# Fitting a minibinder to a strand edge on PorC

The chemical problem at this site is that polar backbone and oily side chains sit side by side. A strand edge offers hydrogen bonds, while a neighbouring helix and loop present a mixture of nonpolar and charged groups. A binder has to cover this surface and compensate the polar groups it takes away from water.

The target is the pyruvate synthase subunit PorC from Bacillota, or possibly one domain of it: MMDKVLLAGFGGQGVMFIGKILAYSGMLGSREICWIPSYGPEMRGGTANCSVIIADEEIHSPVIELADAGIVLNQPSYEKFLPRIKPGGVLVVNSSIIDLGAGRQDIEIIPVPASDIANQIGNPSLANMVCLGALLDKLTLLDMASVEKALDAVVGKKKPELYGLNVTAIKRGMGN

The starting design is a 71-residue minibinder: QRIGIRVTSRPVGGQAVPSFVLERDGRPVLISTYLYRDTPEDRARVARRRAELEALAARGELDRAADLMLQ

The predicted pose of the binder on its target:
């Protein structure tokens, strides 16, 4: 099995952090992971993106032509990456700041008011984690327990309040 | 537990580009593919990153090697 995930937004740190958590979650679950950071370094002040492949079998190519799933955090990323989701795939969209337009009828678009939810939690930087929560049960090789372990490894002991905020944000995205 | 690092070429958009492969007990756990231009500066950066990863792998520091690869 294989989950091919595209992640895009502004600021890099929020997008790359989703990718880092997915990668660590997979590694802790003995998955093979392929990580591909941003393709447009001149776009650092604009759109940032990365790709993560999570597999329980050998990964033969790092290229994602059409992804199984994605997260887009802003309008330019939505416009650029909407065509990159396979028919029958899933795209989580930060609907607080994205106009869906006509969308696509051949994929599942999950609008999540992630920026609004992050503000309600009291930390606007958590919109990325809210979106991850909305995606998580659409992935076949990860679960919330592996994500919590990854967050603990990356953030937990150094910044326990931030760990708790990230977990809260993910749970809100899962529909809690 | 044996931690290893190697460099391989993998296709990205139809082009072969270098990838770092972090292994645990001979099995790939993390593959990181960076888009590099093939310049002396990029080759030097790849060589330096490889040396850092090899040192971490030799010390069994899987998590720190993964952190460096995901950065």

All structures and effects on binding here come from calculation, not experiment.

At the outset, the binder's third strand pairs with the target's strand, with V29, I31 and T33 hydrogen bonding to the backbone of target I33 and W35. The binder's second helix brings D63, A66, D67 and L70 against the target helix that carries K20, A23, Y24 and M27. Each step modifies the baseline, meaning the best design so far, and is compared with it.

## Step 1: A16R

What A16R does, basically, is leave predicted binding as it was. Position 16 lies in a binder loop, and neither alanine nor the long, charged arginine finds a lasting partner on the target. The baseline keeps alanine.

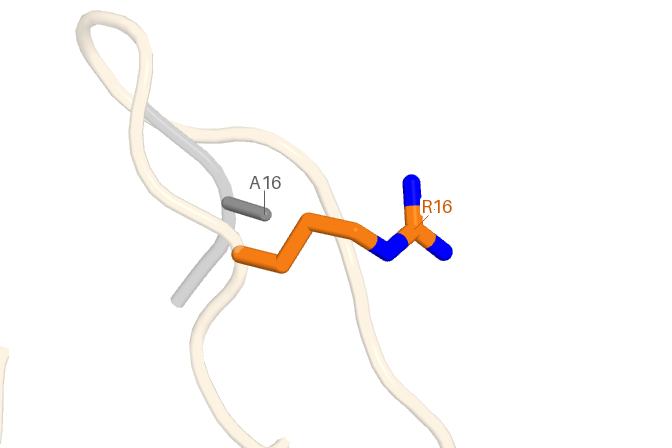
A16R, with no target residue near enough to draw; close-ups show the old side chain in gray, the new one in orange and target residues in blue. Dashes in these pictures mark polar contacts in a single prediction; the text follows the consensus of the predictions, so the two can differ.

## Step 2: T33A

A change is made to the binder's third strand: T33A. The computed outcome for binding is no real change. Alanine retains the backbone hydrogen bond to target W35 and picks up a contact with target P62. That bond uses main-chain atoms, which probably explains why the threonine side chain can be trimmed. With nothing gained overall, T33 stays.

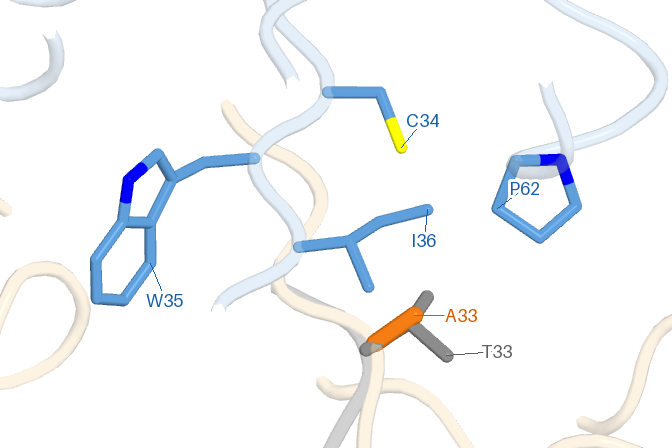
T33A with target C34, W35, I36 and P62.

## Step 3: Q15E, P28V and L62F

As a result of Q15E, P28V and L62F together, predicted affinity increases. Binder position 15, in a loop, and position 62, in the second helix, make no steady target contact before or after. At position 28, in the third strand, valine lies against target E32 just as proline did.

Valine suits a strand and restores the backbone NH that proline lacks, so it may steady the pairing edge. But the contacts do not explain the gain, and no single substitution can be credited. All three enter the baseline.

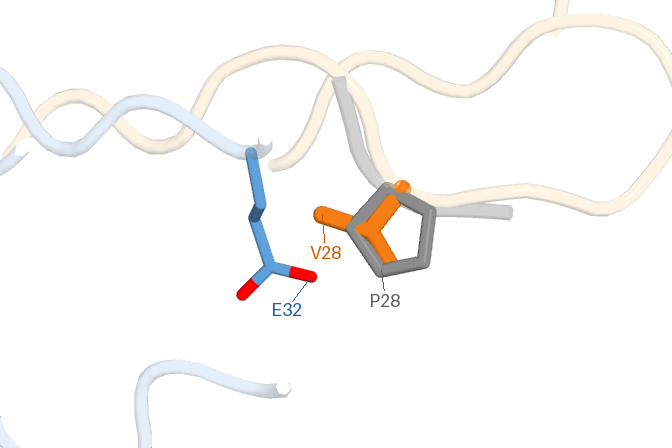
P28V beside target E32.

## Step 4: V29L

V29L, compared with the baseline, is predicted to preserve affinity for the target. Like valine, leucine at this third-strand position touches target M27 and hydrogen bonds to the backbone of target I33. It also reaches target S30, but brushing a small polar residue apparently adds little. Valine is retained.

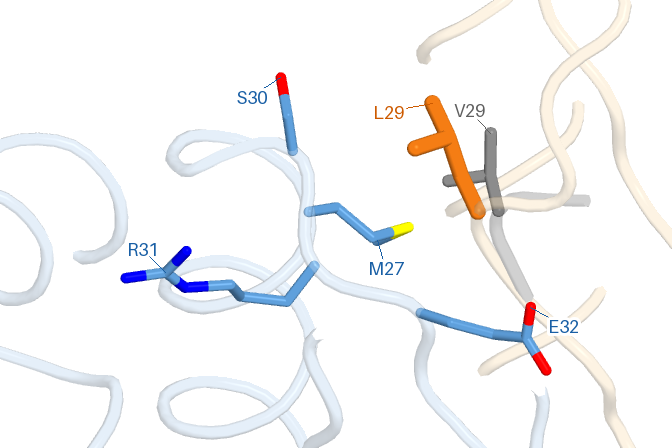
V29L with target M27, S30, R31 and E32.

## Step 5: S19Q

Introduced into the baseline, S19Q produces no net change in modelled binding. Serine, in the binder's second strand, has no persistent target contact, and glutamine only grazes target P62. A flexible amide has little to offer a proline ring, and the substitution is dropped.

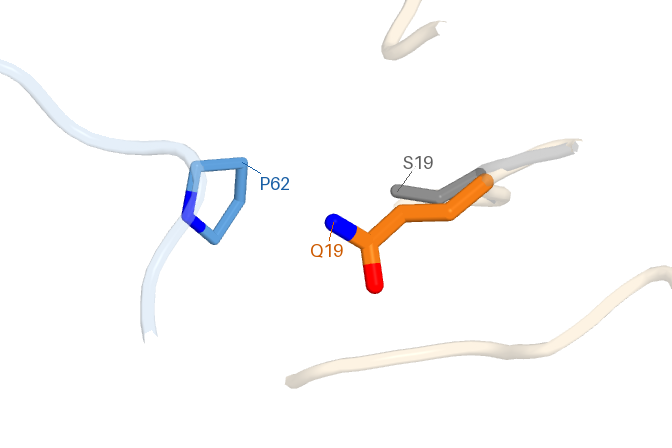
S19Q near target P62.

## Step 6: V12D, L35F and L70T

V12D, L35F and L70T: a far worse binder, by prediction. In the binder's first strand, V12 rested against target V63, and aspartate gives up that contact. Phenylalanine at loop position 35 keeps leucine's contact with target Y39 and adds target V63. In the second helix, threonine at 70 still meets target Y24 and W35 but trades A23 for K20.

Elsewhere, binder P11 reaches target V63, while binder R10 leaves target P62 and binder D63 loses its backbone hydrogen bond to target Y24. Making two nonpolar contact residues polar is a plausible cause, though the substitutions cannot be separated here. None is kept.

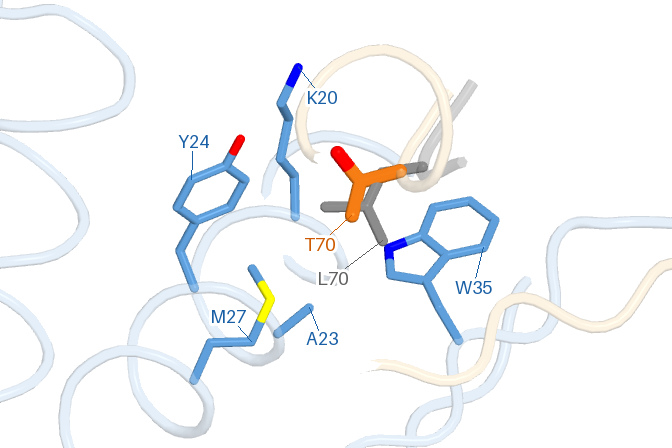
L70T with target K20, A23, Y24, M27 and W35.

## Step 7: S19A

What S19A does, basically, is boost predicted binding. Neither serine nor alanine holds a steady contact with the target, so the contacts leave this unexplained. Perhaps a small nonpolar group sits more comfortably in this part of the binder's second strand than either serine or glutamine. A19 joins the baseline.

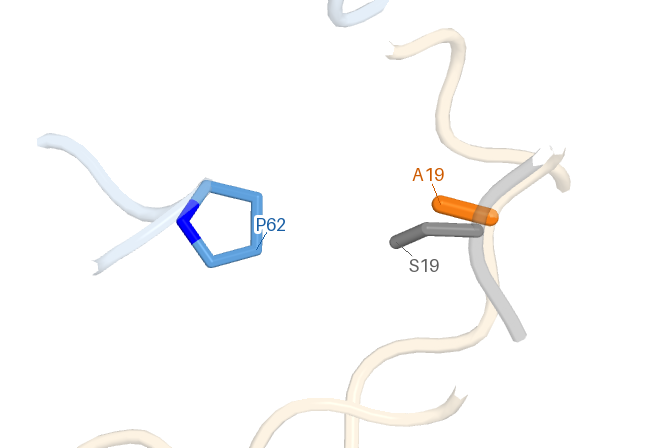
S19A near target P62.

## Step 8: V12K, S32D and D63I

Three changes are made to the binder: V12K, S32D and D63I. The computed outcome for binding is a steep decline. In the baseline, V12 lies against target P62 and V63, third-strand S32 touches target W35, and D63 in the second helix makes glancing contact with target Y24.

The variant cannot be placed reliably on the target, so there are no new contacts to read. Putting charges beside a nonpolar loop and a tryptophan ring could be costly, but any of the three might be responsible. The baseline stands.

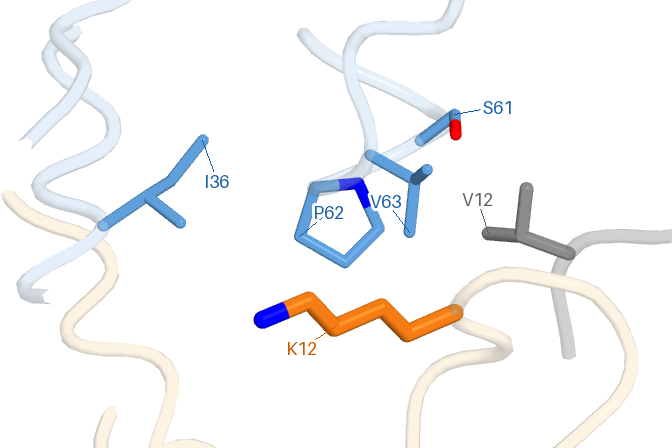
V12K, with the variant laid onto the earlier design's pose, beside target I36, S61, P62 and V63.

## Step 9: E41A

As a result of E41A, predicted affinity holds. This position in the binder's first helix engages no target residue as glutamate or as alanine, so the charge seems irrelevant to the interface. E41 remains.

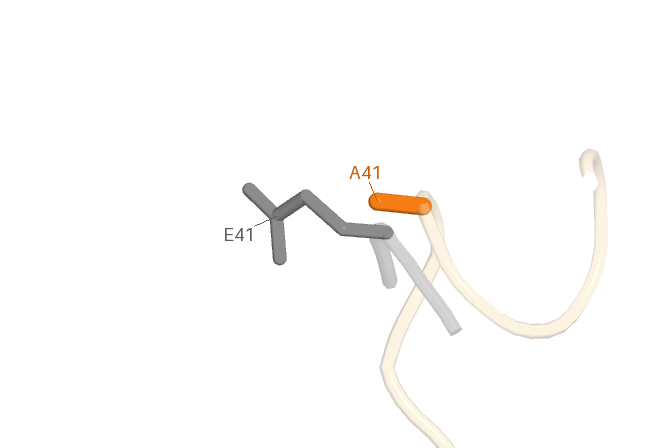
E41A, with no target residue close enough to be drawn.

## Step 10: L70Q

L70Q, compared with the baseline, is predicted to reduce affinity sharply. Binder L70 nestles among target A23, Y24 and W35, where the target's helix meets its strand. With glutamine, the model no longer settles on a trustworthy binding arrangement.

Glutamine is roughly leucine's size, but its amide needs hydrogen-bond partners that a methyl group and aromatic faces supply poorly. This lone substitution suggests that L70 is a hydrophobic anchor, consistent with the loss in step 6, which included threonine here. Leucine stays.

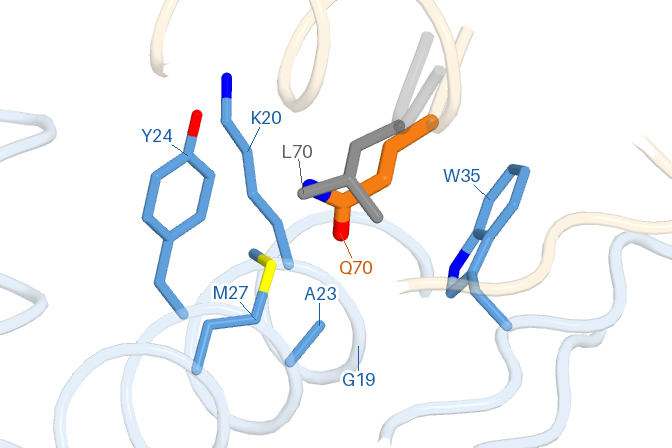
L70Q with target G19, K20, A23, Y24, M27 and W35.

## Step 11: L30M, S32I and T33Y

Introduced into the baseline, L30M, S32I and T33Y produce a large loss in modelled binding. All lie in the binder's third strand. Methionine keeps leucine's contacts with target M27 and I33, and isoleucine keeps serine's with target W35. Tyrosine retains the backbone bond to target W35 and the contact with P62, and spreads onto target C34 and I36.

The binder also shifts. Its L35 and F62 now touch target I36 and M27, respectively, but I31 leaves target C34, L70 leaves target A23, and the salt bridge from D67 to target K20 breaks. Added bulk may be levering the binder out of position, although no one substitution can be blamed. The set is discarded.

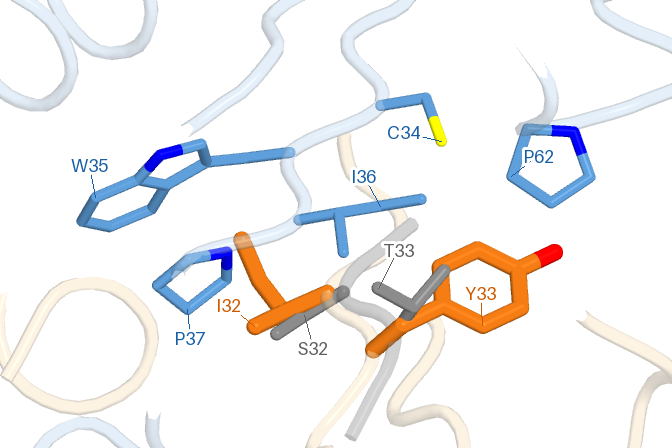
T33Y and S32I with target C34, W35, I36, P37 and P62.

## Step 12: V28A

V28A: a much worse binder in the model. Alanine still touches target E32, and binder I31 now does too, so the contacts hardly account for the size of the loss. Valine's branched side chain favors strand geometry and could cover more of the glutamate's aliphatic stem, either of which might matter. V28 is kept.

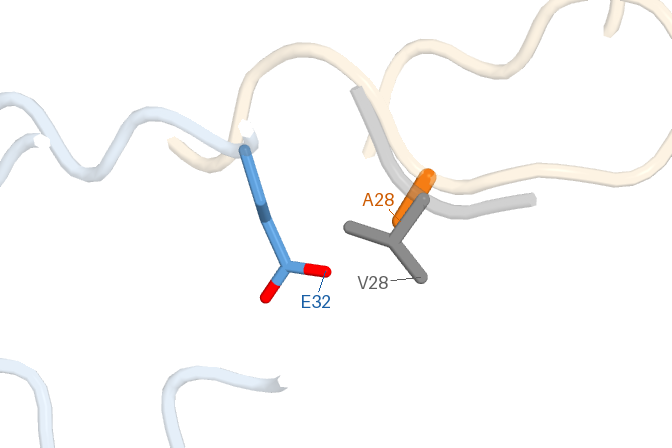
V28A beside target E32.

## Step 13: V12A

What V12A does, basically, is reduce predicted binding. Binder V12 reaches target P62 and V63, whereas alanine makes no lasting contact. The likely cost is lost nonpolar burial against this loop. That fits the aspartate and lysine variants too, though both came with other substitutions. The baseline keeps valine.

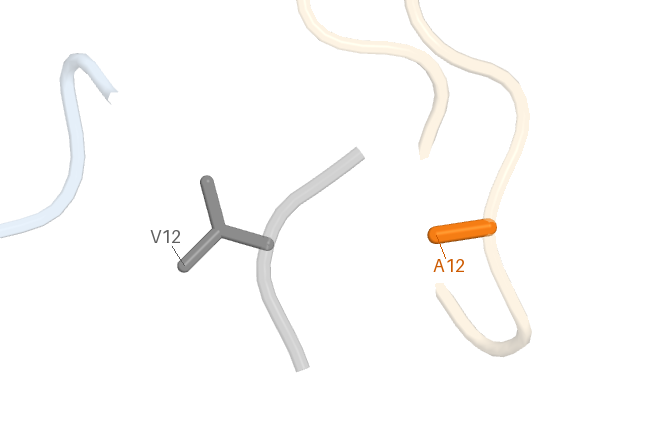
V12A, with the old binder laid onto the new pose and no target residue close enough to be drawn.

## Step 14: I31F

A change is made in the middle of the binder's pairing strand: I31F. The computed outcome for binding is a severe decline. Phenylalanine preserves isoleucine's backbone bonds to target I33 and W35 and its contact with C34, and extends to target I59 and P62.

However, binder T33 loses its backbone bond to target W35, and binder D67 loses a hydrogen bond to target Y24. The ring seems to gain its contacts by wedging the neighbouring interface apart. Isoleucine stays.

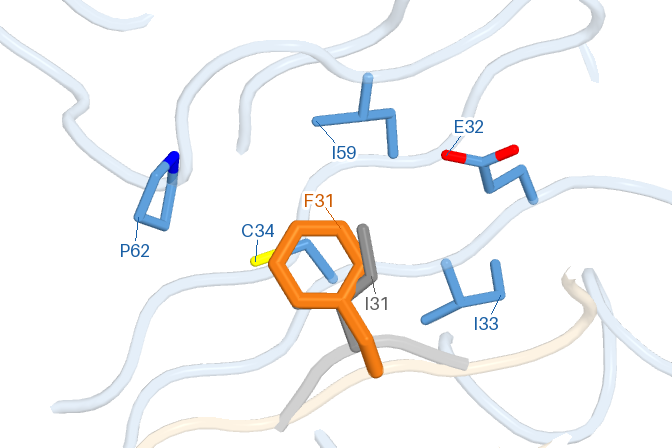
I31F with target E32, I33, C34, I59 and P62.

## Step 15: L30I

As a result of L30I, predicted affinity stays about level. Leucine in this third-strand position touches target M27 and I33, and isoleucine keeps only M27. Binder F62 also comes against target M27, while binder D67 loses a hydrogen bond to target Y24. These changes may roughly cancel, or simply be minor. L30 is retained.

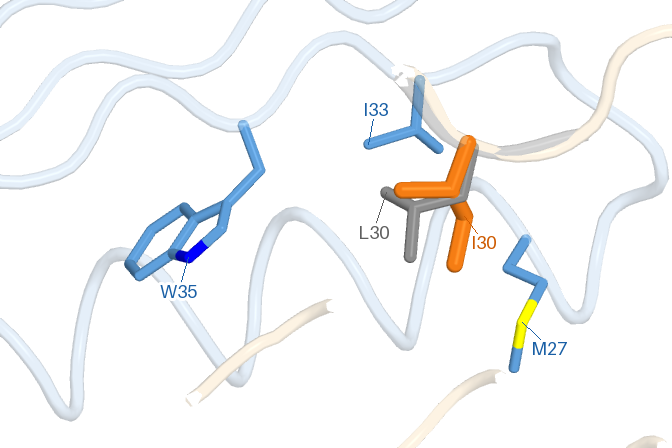
L30I with target M27, I33 and W35.

## Step 16: G14P

G14P, compared with the baseline, is predicted to enhance affinity for the target. Glycine in this binder loop has no stable target contact, and proline only skims target H60 and S61. The clearer difference is next door, where binder E15 now hydrogen bonds to target S61 and leans on V63. Proline restricts the backbone, so it probably holds the loop in a shape that presents the glutamate. P14 enters the baseline.

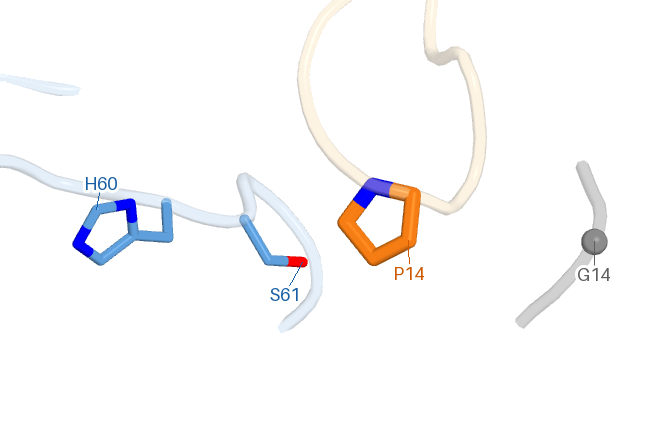
G14P, with the old binder laid onto the new pose, near target H60 and S61.

## Step 17: E41A

Introduced into the updated baseline, E41A produces no net change in modelled binding. As before, neither side chain at this first-helix position engages the target, and glutamate is kept.

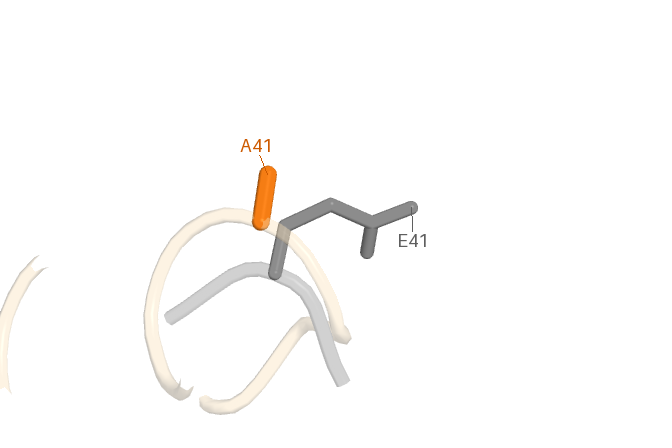
E41A, with no target residue near enough to appear.

## The resulting design

The best design overall carries G14P, Q15E, S19A, P28V and L62F. It is predicted to bind far better than the starting design, and its interface is modelled with confidence.

Its sequence is: QRIGIRVTSRPVGPEAVPAFVLERDGRVVLISTYLYRDTPEDRARVARRRAELEALAARGEFDRAADLMLQ

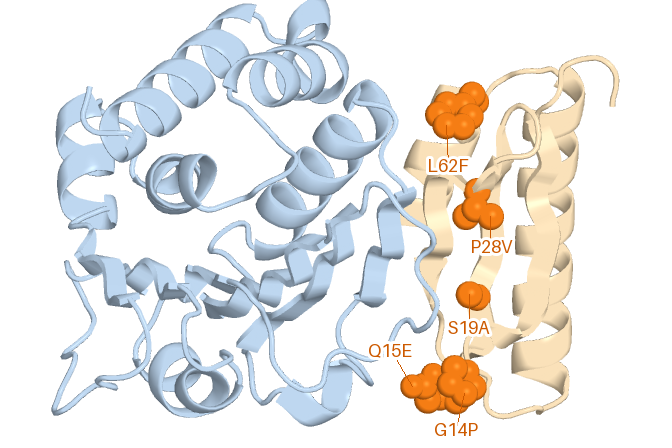
The whole final complex, with the target pale blue, the binder pale orange and side chains that differ from the start as orange spheres.

## What this target wants from a binder

The predictions favor a strand that pairs snugly with target I33 and W35 through the backbone of binder positions 29, 31 and 33. Compact side chains suit it: valine over alanine at 28, isoleucine over phenylalanine at 31, and threonine or alanine at 33. Binder positions 29 and 30, against target M27, tolerate modest aliphatic swaps.

On the helix side, they favor leucine at binder position 70, among target A23, Y24 and W35. Nearby, binder D67 forms a salt bridge with target K20, A66 meets target M27, and the backbone of D63 bonds to target Y24, though none of those three was varied alone.

At the target's loop, they favor valine at binder position 12 against P62, and proline at 14, which appears to position binder E15 against target S61 and V63. Alanine at binder position 19 also helps in the model, without a clear contact to explain it.

The things to avoid are a polar residue at binder position 70, trimming the valines at 12 or 28, and crowding the paired strand. Extra contacts bring no predicted benefit here when they come at the expense of the existing hydrogen bonds and fit.